The binder covers a stretch of β-strands on a DUF177 domain-containing protein from a Tissierellia bacterium, a surface that mixes charged and polar side chains with aromatic and aliphatic ones.

Target sequence: MKKLISALQFQNSVEFDENYLLDLGGEGEDKAHIWGRLSREGQEYVLDYEGDALLSSTCDRCLEACQCSIHVDYCEQLDEETMEMGLEEIARQEFILQRPLQILCSQDCKGLCIHCGANLNKGACNCEAPVDPRLEKLLTLIKD

Starting nanobody: EVQLVESGGGLVQAGGSLRLSCVASGIDFNLIYMAWYRQPPGNERDWVATIVDDRESYADSVKGRFTVSRDNAKNTLYLQMNSLEPEDTATYYCWDLQYDIWGQGTLVTVSS

Predicted starting complex, target first:
């Protein structure tokens, strides 16, 4: 942050391109890339950046290890407290806020068999739920 | 083991176009986060473009002139470079975030 602020003495905005290793609440630290600018508008500082990270985690449907991309788009007027946090911490907090509520290995994840727990993405299981004989007769009558 | 091999570099006149390729091998699939970097002679590597899933991002110096794309069926990352300028002269590197690996680079020289 200090290097960017010092550069603003010579120009109205300064661009940055930073790579970080961040704890995003996954399985360890994950690489993140942010790019953007810090601007002086009158007596105020405006931080405007985008970023991408690849979070290592566990699929919420099939429980396999997977990776989830997170994109951030941030534009805020900075106060003194936020400026003291620094660019890395600002980015970490924003990536955490944009973390999806459900992490999936793919949009087409089939998940686990509710009966045996088999991963349906790796093939069908042969489980068949027992049917109550009384319910089976009812289902036959309804389908007519 | 994952390996990245860039190709398509060469000598081109200013205003010309080149298309770079980066072929990934030694993996099964799902290169989610890939990027192009370049190293001008005597300088550090600079970020050029990134593709994450379907999202493309570009450094301001190449925006509008360069296009990154990916063919997952071929495990290949592309960089289409148009309206080349002498300042684009560099060794271009392909990078994968997941494996944190670089290719060996392909040289692009843009003459006046």
């Amino acid at each position: 942050m200090k290097k960017l602020i010092s550069a603003l003495q010579f120009q109205n905005s300064v661009e940055f391109d930073e790579n970080y290793l961040l704890d995003l609440g996954g399985e360890g630290e994950d690489k993140a890339h942010i790019w953007g600018r810090l601007s002086r508008e009158g007596q105020e500082y405006v931080l405007d950046y985008e970023g991408d990270a690849l979070l290592s985690s566990t699929c919420d449907r099939c429980l396999e290890a997977c990776q989830c991309s997170i994109h951030v788009d941030y534009c805020e007027q900075l106060d003194e407290e936020t400026m003291e946090m620094g660019l890395e911490e600002i980015a970490r907090q924003e990536f955490i806020l944009q973390r999806p509520l459900q992490i999936l290995c793919s949009q087409d994840c089939k998940g686990l068999c509710i009966h045996c727990g088999a991963n349906l993405n790796k093939g069908a299981c042969n489980c068949e739920a027992p049917v109550d004989p009384r319910l089976e007769k009812l289902l036959t009558l309804i389908k007519d | 083991e994952v390996q990245l091999v860039e190709s398509g570099g060469g000598l081109v006149q200013a205003g010309g176009s080149l298309r770079l390729s980066c072929v990934a091998s030694g993996i099964d699939f799902n290169l989610i986060y890939m990027a192009w970097y370049r190293q001008p002679p005597g300088n550090e590597r600079d970020w050029v473009a990134t593709i994450v899933d379907d999202r493309e991002s570009y450094a301001d110096s190449v925006k509008g002139r360069f296009t990154v794309s990916r063919d997952n069926a071929k495990n290949t990352l592309y960089l289409q470079m148009n309206s080349l300028e002498p300042e684009d002269t560099a060794t271009y590197y392909c990078w994968d975030l997941q494996y944190d690996i670089w290719g060996q680079g392909t040289l692009v020289t843009v003459s006046s």

Residues are numbered sequentially along each chain, without an antibody numbering scheme. At the outset, the binder's CDR1 lies against target residues 52 to 54, CDR2 reaches Ser69 and His71, and CDR3 meets Lys31, Leu54 and Gln67. Framework Trp47 rests on the target's Asp17, His33 and Trp35. Every structure here, and every gain, loss or tie, is a computed estimate rather than a measurement.

## Mutant 1: Arg55His

Arg55His, in CDR2, raises predicted affinity. Arginine both hydrogen-bonds to and lies against the target's His71, while histidine keeps only the packing. Elsewhere, binder Tyr33 gains contact with Lys31 and a hydrogen bond to the Asp52 backbone, and binder Tyr37 bonds to Asn19, although CDR3 loses some packing on Leu54 and Gln67. The benefit may lie in this resettling more than in histidine itself. This mutant becomes the working design.

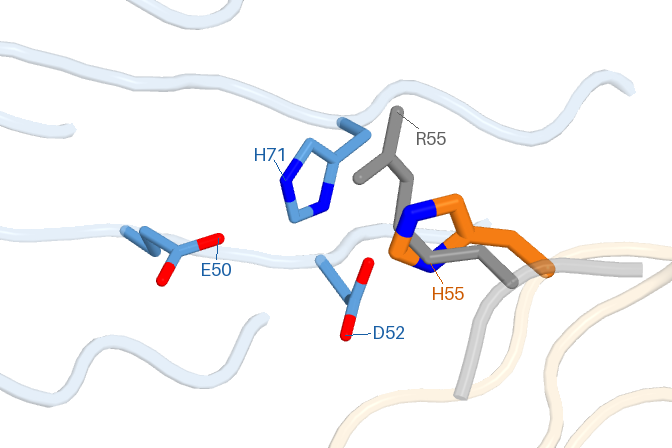
Arg55His near target Glu50, Asp52 and His71, with the old side chain in gray, the new one in orange and target residues in blue. These views use one predicted model apiece and draw its polar contacts as dashes; only those that persist from model to model count as bonds in the text.

## Mutant 2: Val52Gly and Trp95Tyr

Pairing Val52Gly in CDR2 with Trp95Tyr in CDR3 has a strongly negative predicted effect. Valine sat against the target's Asp52 and Leu54, and tryptophan against Asn19, but the mutant has no dependable docked position. Glycine could leave a cavity and loosen the loop, though neither mutation can be blamed separately. Both are dropped.

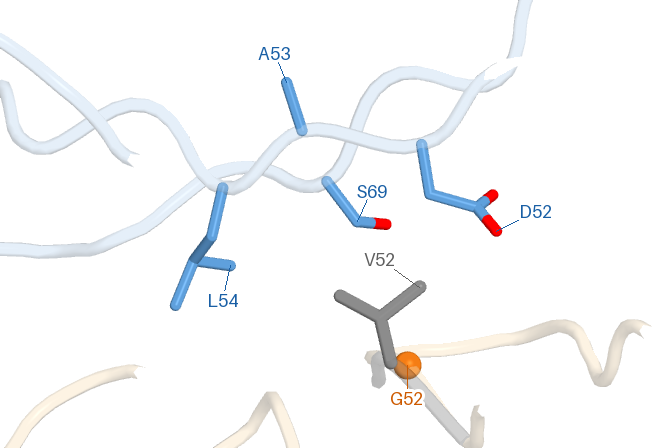
Val52Gly, overlaid on the earlier pose, with target Asp52, Ala53, Leu54 and Ser69.

## Mutant 3: Asp100Glu

With Asp100Glu in CDR3, predicted affinity falls sharply. Aspartate formed a salt bridge with the target's Lys31, and the mutant cannot be placed reliably. Glutamate keeps the charge and adds just one methylene, so the contacts do not explain a loss this large. The working design is unchanged.

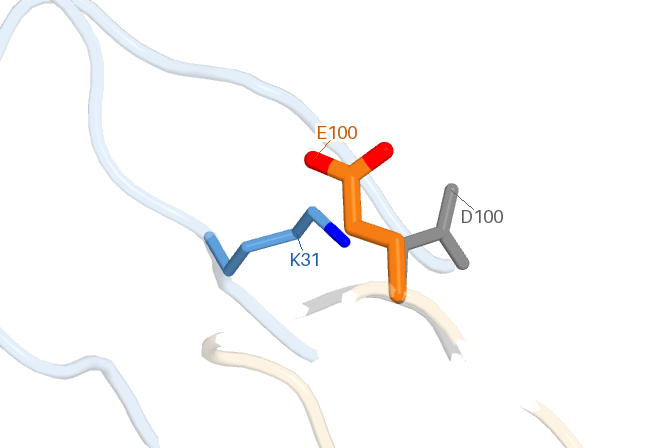
Asp100Glu, superimposed on the earlier pose, beside target Lys31.

## Mutant 4: Asp53Ile

The predicted effect of Asp53Ile, in CDR2, is positive. Aspartate hydrogen-bonded to the target's Ser69, whereas isoleucine nestles against Leu54, Cys68 and Ser69. Binder Val52 now reaches Ser69 too. The gain comes despite losing the Tyr37 bond to Asn19 and the Asp100 bridge to Lys31. A charged group is costly to strip of water, so this partly nonpolar patch probably prefers an uncharged neighbour. The mutation is carried forward.

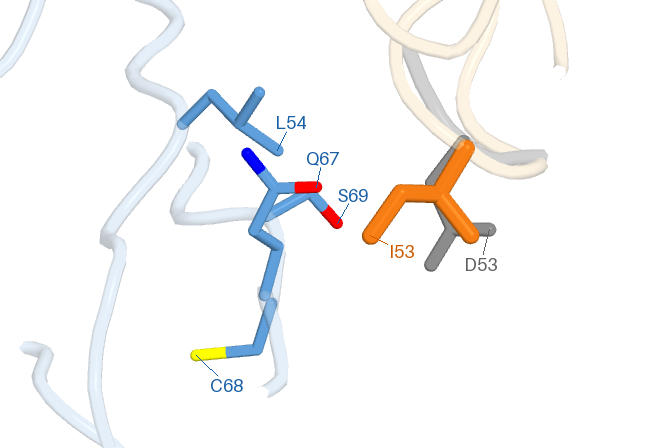
Asp53Ile among target Leu54, Gln67, Cys68 and Ser69.

## Mutant 5: Leu97Met

Predicted affinity rises with Leu97Met in CDR3. The backbone hydrogen bond to the target's Lys31 survives, and methionine adds contact with His33. Its unbranched, flexible side chain plausibly reaches a ring that leucine could not. Met97 joins the working design.

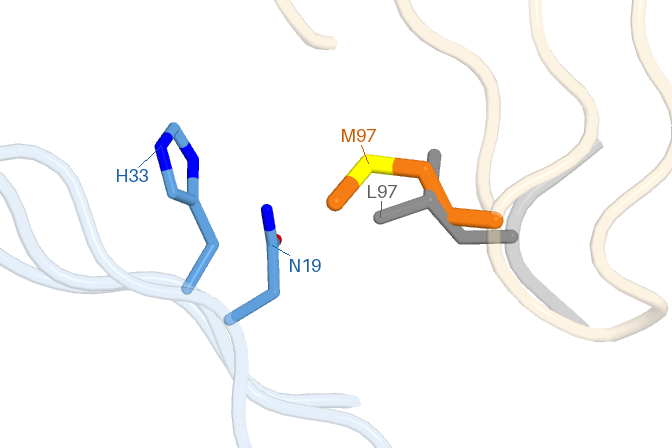
Leu97Met alongside target Asn19 and His33.

## Mutant 6: Val52Asn and His55Arg

Together, the CDR2 mutations Val52Asn and His55Arg lower predicted affinity steeply. Valine touched the target's Asp52, Leu54 and Ser69, and histidine touched His71; now no convincing complex emerges. Arginine was compatible with docking in the starting design, which casts suspicion on placing a polar amide in valine's snug site, without proving it. Neither is kept.

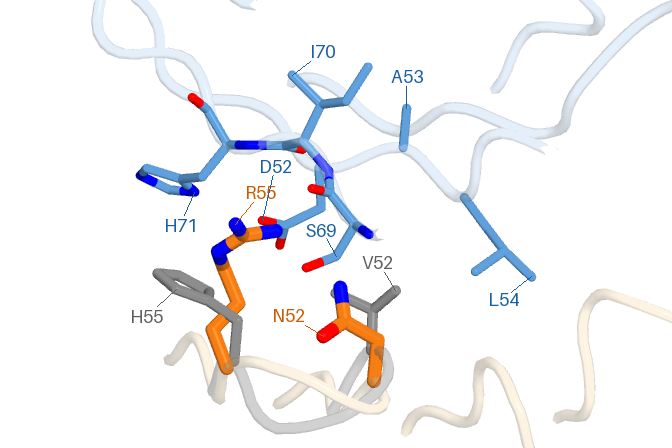
Val52Asn and His55Arg, laid over the earlier pose, with target Asp52, Leu54, Ser69 and His71.

## Mutant 7: Trp95Arg and Asp100Glu

Combining Trp95Arg and Asp100Glu in CDR3 gives a positive predicted effect. Tryptophan leaned on the target's Asn19, which arginine only grazes. Glutamate restores the salt bridge to Lys31, from which aspartate had drifted, while binder Met97 loses its backbone bond to that lysine.

Asp100Glu alone was very unfavorable in mutant 3, so context matters. The difference could come from Arg95 or from the mutations adopted since, and the credit cannot be divided. Both mutations enter the working design.

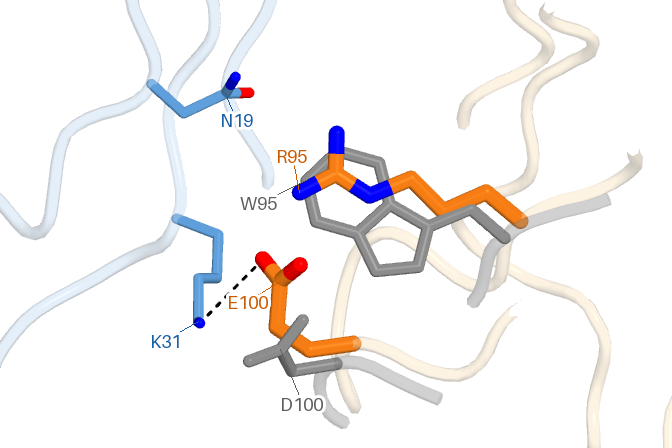
Trp95Arg and Asp100Glu with target Asn19 and Lys31.

## Mutant 8: His55Asn

His55Asn, in CDR2, has a large negative predicted effect. Asparagine gives up the packing on the target's His71 and hydrogen-bonds to Ser69 instead. Binder Ile32, Ile53 and Gln98 also lose contact with Gln67, Ser69 and Leu54, respectively. Histidine and arginine both lie against His71, so that contact may help seat the wider interface. His55 stays.

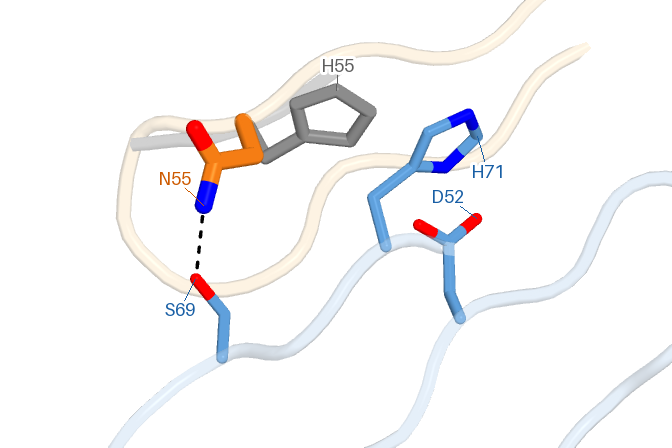
His55Asn near target Asp52, Ser69 and His71.

## Mutant 9: Ile53Leu

Ile53Leu leaves predicted affinity about level. Leucine covers the same target residues, Leu54, Cys68 and Ser69, though binder Ile32 slips from Gln67 and Gln98 from Leu54. Side-chain branching seems to matter little at this CDR2 position. The working design retains isoleucine.

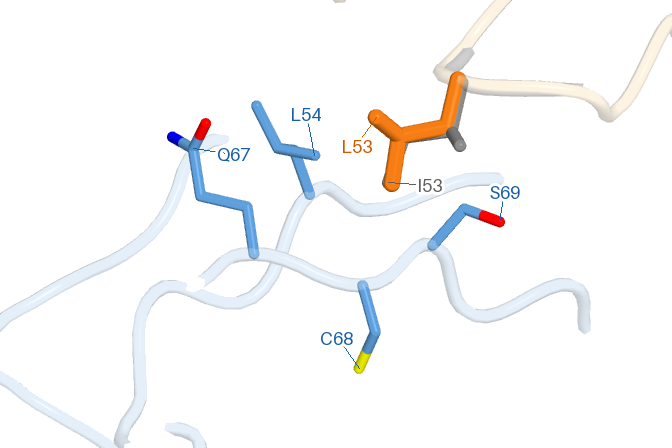
Ile53Leu with target Leu54, Gln67, Cys68 and Ser69.

## Mutant 10: Arg95His

The predicted effect of Arg95His, in CDR3, is neutral. Arginine only brushed the target's Asn19, and histidine makes no lasting target contact, while binder Gln98 gains a backbone hydrogen bond to Lys31. Arginine's charge therefore appears dispensable. The mutation is not adopted.

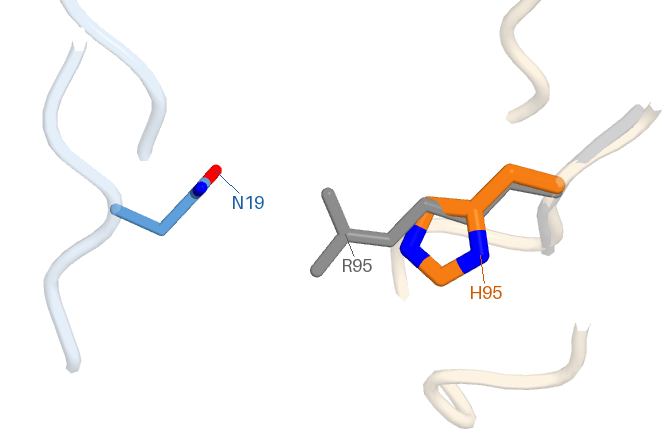
Arg95His beside target Asn19.

## Mutant 11: Val52Phe and Ser57Asp

Predicted affinity falls a long way when CDR2 carries Val52Phe and Ser57Asp. Valine fitted against the target's Asp52, Leu54 and Ser69, while serine touched Trp35 and hydrogen-bonded to Asp52. The mutant docks differently, with phenylalanine against Ile5, Tyr45 and Met83, and aspartate bonding to Ser6 and Gln9. The ring may be too bulky for the original site, or the new carboxylate may repel the target's Asp52. Both mutations are discarded.

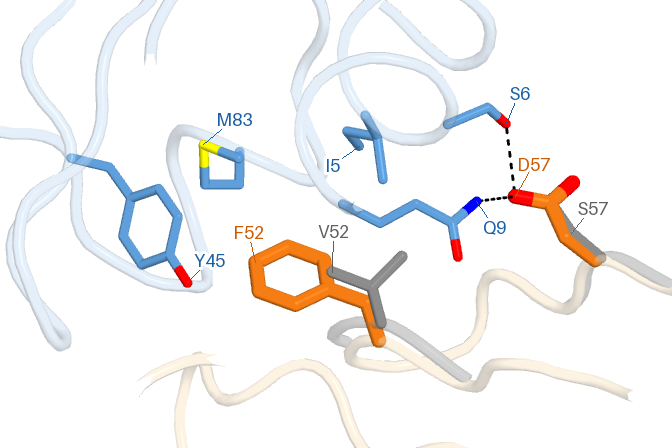
Val52Phe and Ser57Asp, with the old binder laid onto the new pose, near target Ile5, Ser6, Gln9, Tyr45 and Met83.

## Mutant 12: Ile53Val

Ile53Val makes little difference to predicted affinity. The shorter side chain still meets the target's Cys68 and Ser69 but no longer reaches Leu54, a contact that seems optional for this position. Isoleucine remains.

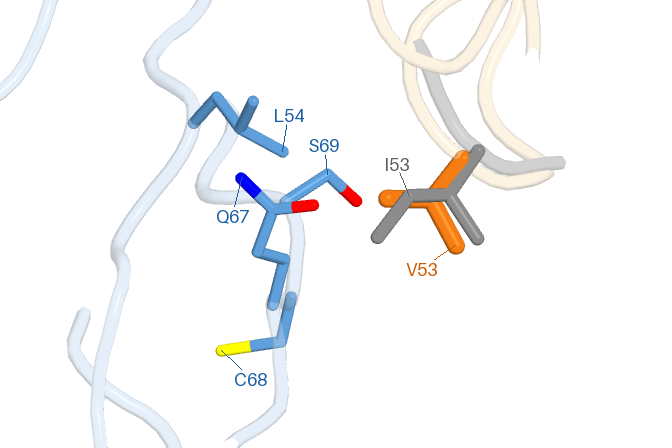
Ile53Val next to target Leu54, Gln67, Cys68 and Ser69.

## Mutant 13: Ile53Ala

With Ile53Ala, the predicted effect is again neutral. Alanine gives up isoleucine's packing and merely skims the target's Ser69, while binder Gln98 trades contact with Leu54 for a hydrogen bond to Gln67. Since alanine, valine and leucine all match isoleucine, the gain in mutant 4 probably came more from removing aspartate than from adding bulk. The working design stands.

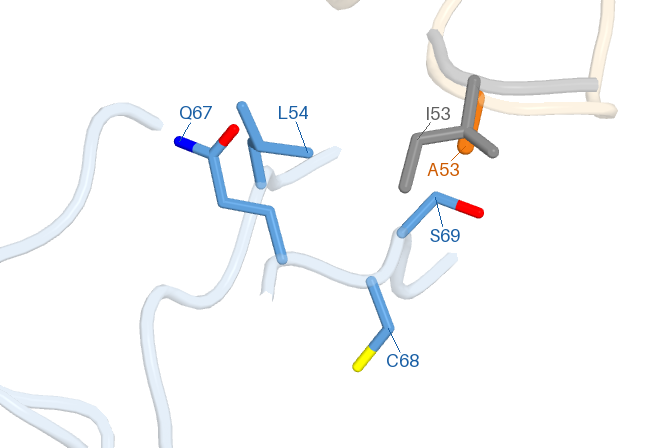
Ile53Ala facing target Leu54, Gln67, Cys68 and Ser69.

## Mutant 14: His55Arg

Restoring arginine through His55Arg holds predicted affinity roughly steady. Either side chain rests on the target's His71. Histidine's advantage in mutant 1 thus seems to depend on the surrounding sequence, and Val52Asn becomes the likelier cause of the loss in mutant 6. Histidine is retained.

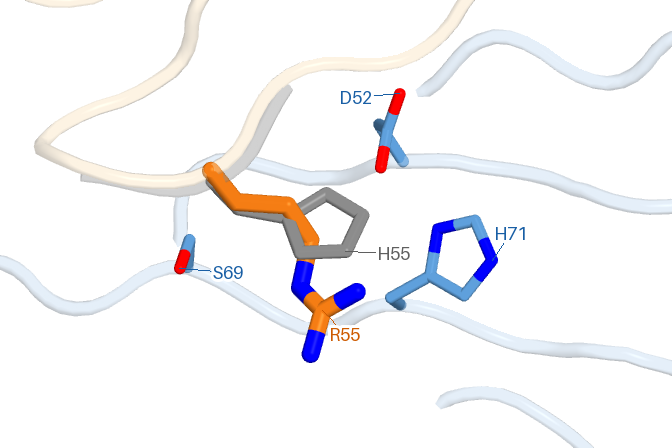
His55Arg with target Asp52, Ser69 and His71.

## Mutant 15: His55Arg and Met97Thr

His55Arg in CDR2 plus Met97Thr in CDR3 has a strongly negative predicted effect. The old side chains lay against the target's His71 and His33, respectively, and the mutant finds no trustworthy binding position. Because His55Arg alone is neutral in this background, threonine is implicated, by itself or in combination. It is short, polar and β-branched, and probably a poor substitute for methionine or leucine. Neither mutation is kept.

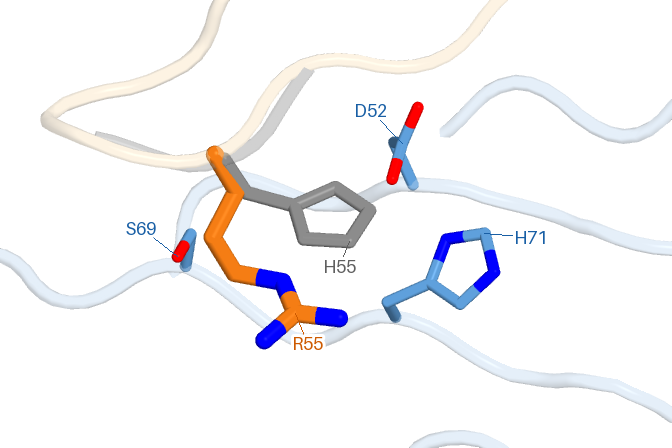
His55Arg, overlaid on the earlier pose, near target Asp52, Ser69 and His71.

## The resulting design

The best design overall is mutant 7, carrying Asp53Ile, Arg55His, Trp95Arg, Leu97Met and Asp100Glu. Its predicted affinity is far above that of the start, and its interface is modelled with confidence.

Final nanobody: EVQLVESGGGLVQAGGSLRLSCVASGIDFNLIYMAWYRQPPGNERDWVATIVIDHESYADSVKGRFTVSRDNAKNTLYLQMNSLEPEDTATYYCRDMQYEIWGQGTLVTVSS

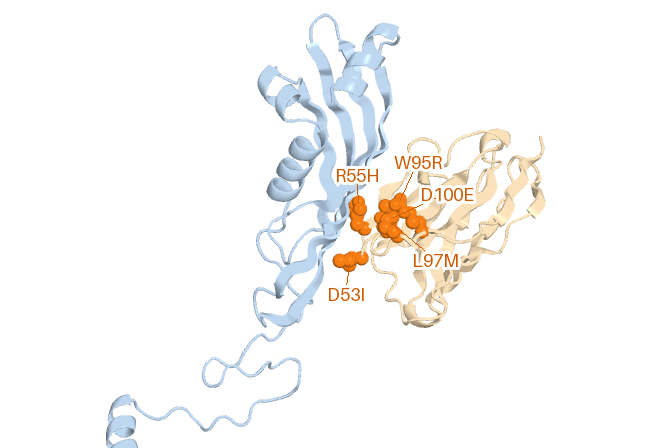
The final complex, with the target in pale blue, the binder in pale orange and side chains that differ from the start as orange spheres.

## What the predictions favor

The modelled interface centers on the target's Leu54, surrounded by binder Ile32, Tyr33, Val52, Ile53 and Gln98. Binder Trp47 covers His33 and Trp35, Ser57 bonds to Asp52, and Lys63 forms a salt bridge with Glu50.

In CDR2, the predictions favor valine at 52, although its replacements were only tried alongside other mutations. Position 53 wants a nonpolar side chain, with latitude in size, and position 55 a histidine or arginine that can lie against His71. In CDR3, they favor methionine at 97 reaching His33 and, in the final context, glutamate at 100 pairing with Lys31, with either arginine or histidine at 95.

They argue against aspartate at 53, asparagine at 55 and probably threonine at 97. Glycine, asparagine or phenylalanine at 52 and aspartate at 57 are also suspect. Even a conservative mutation needs retesting when the surrounding sequence changes.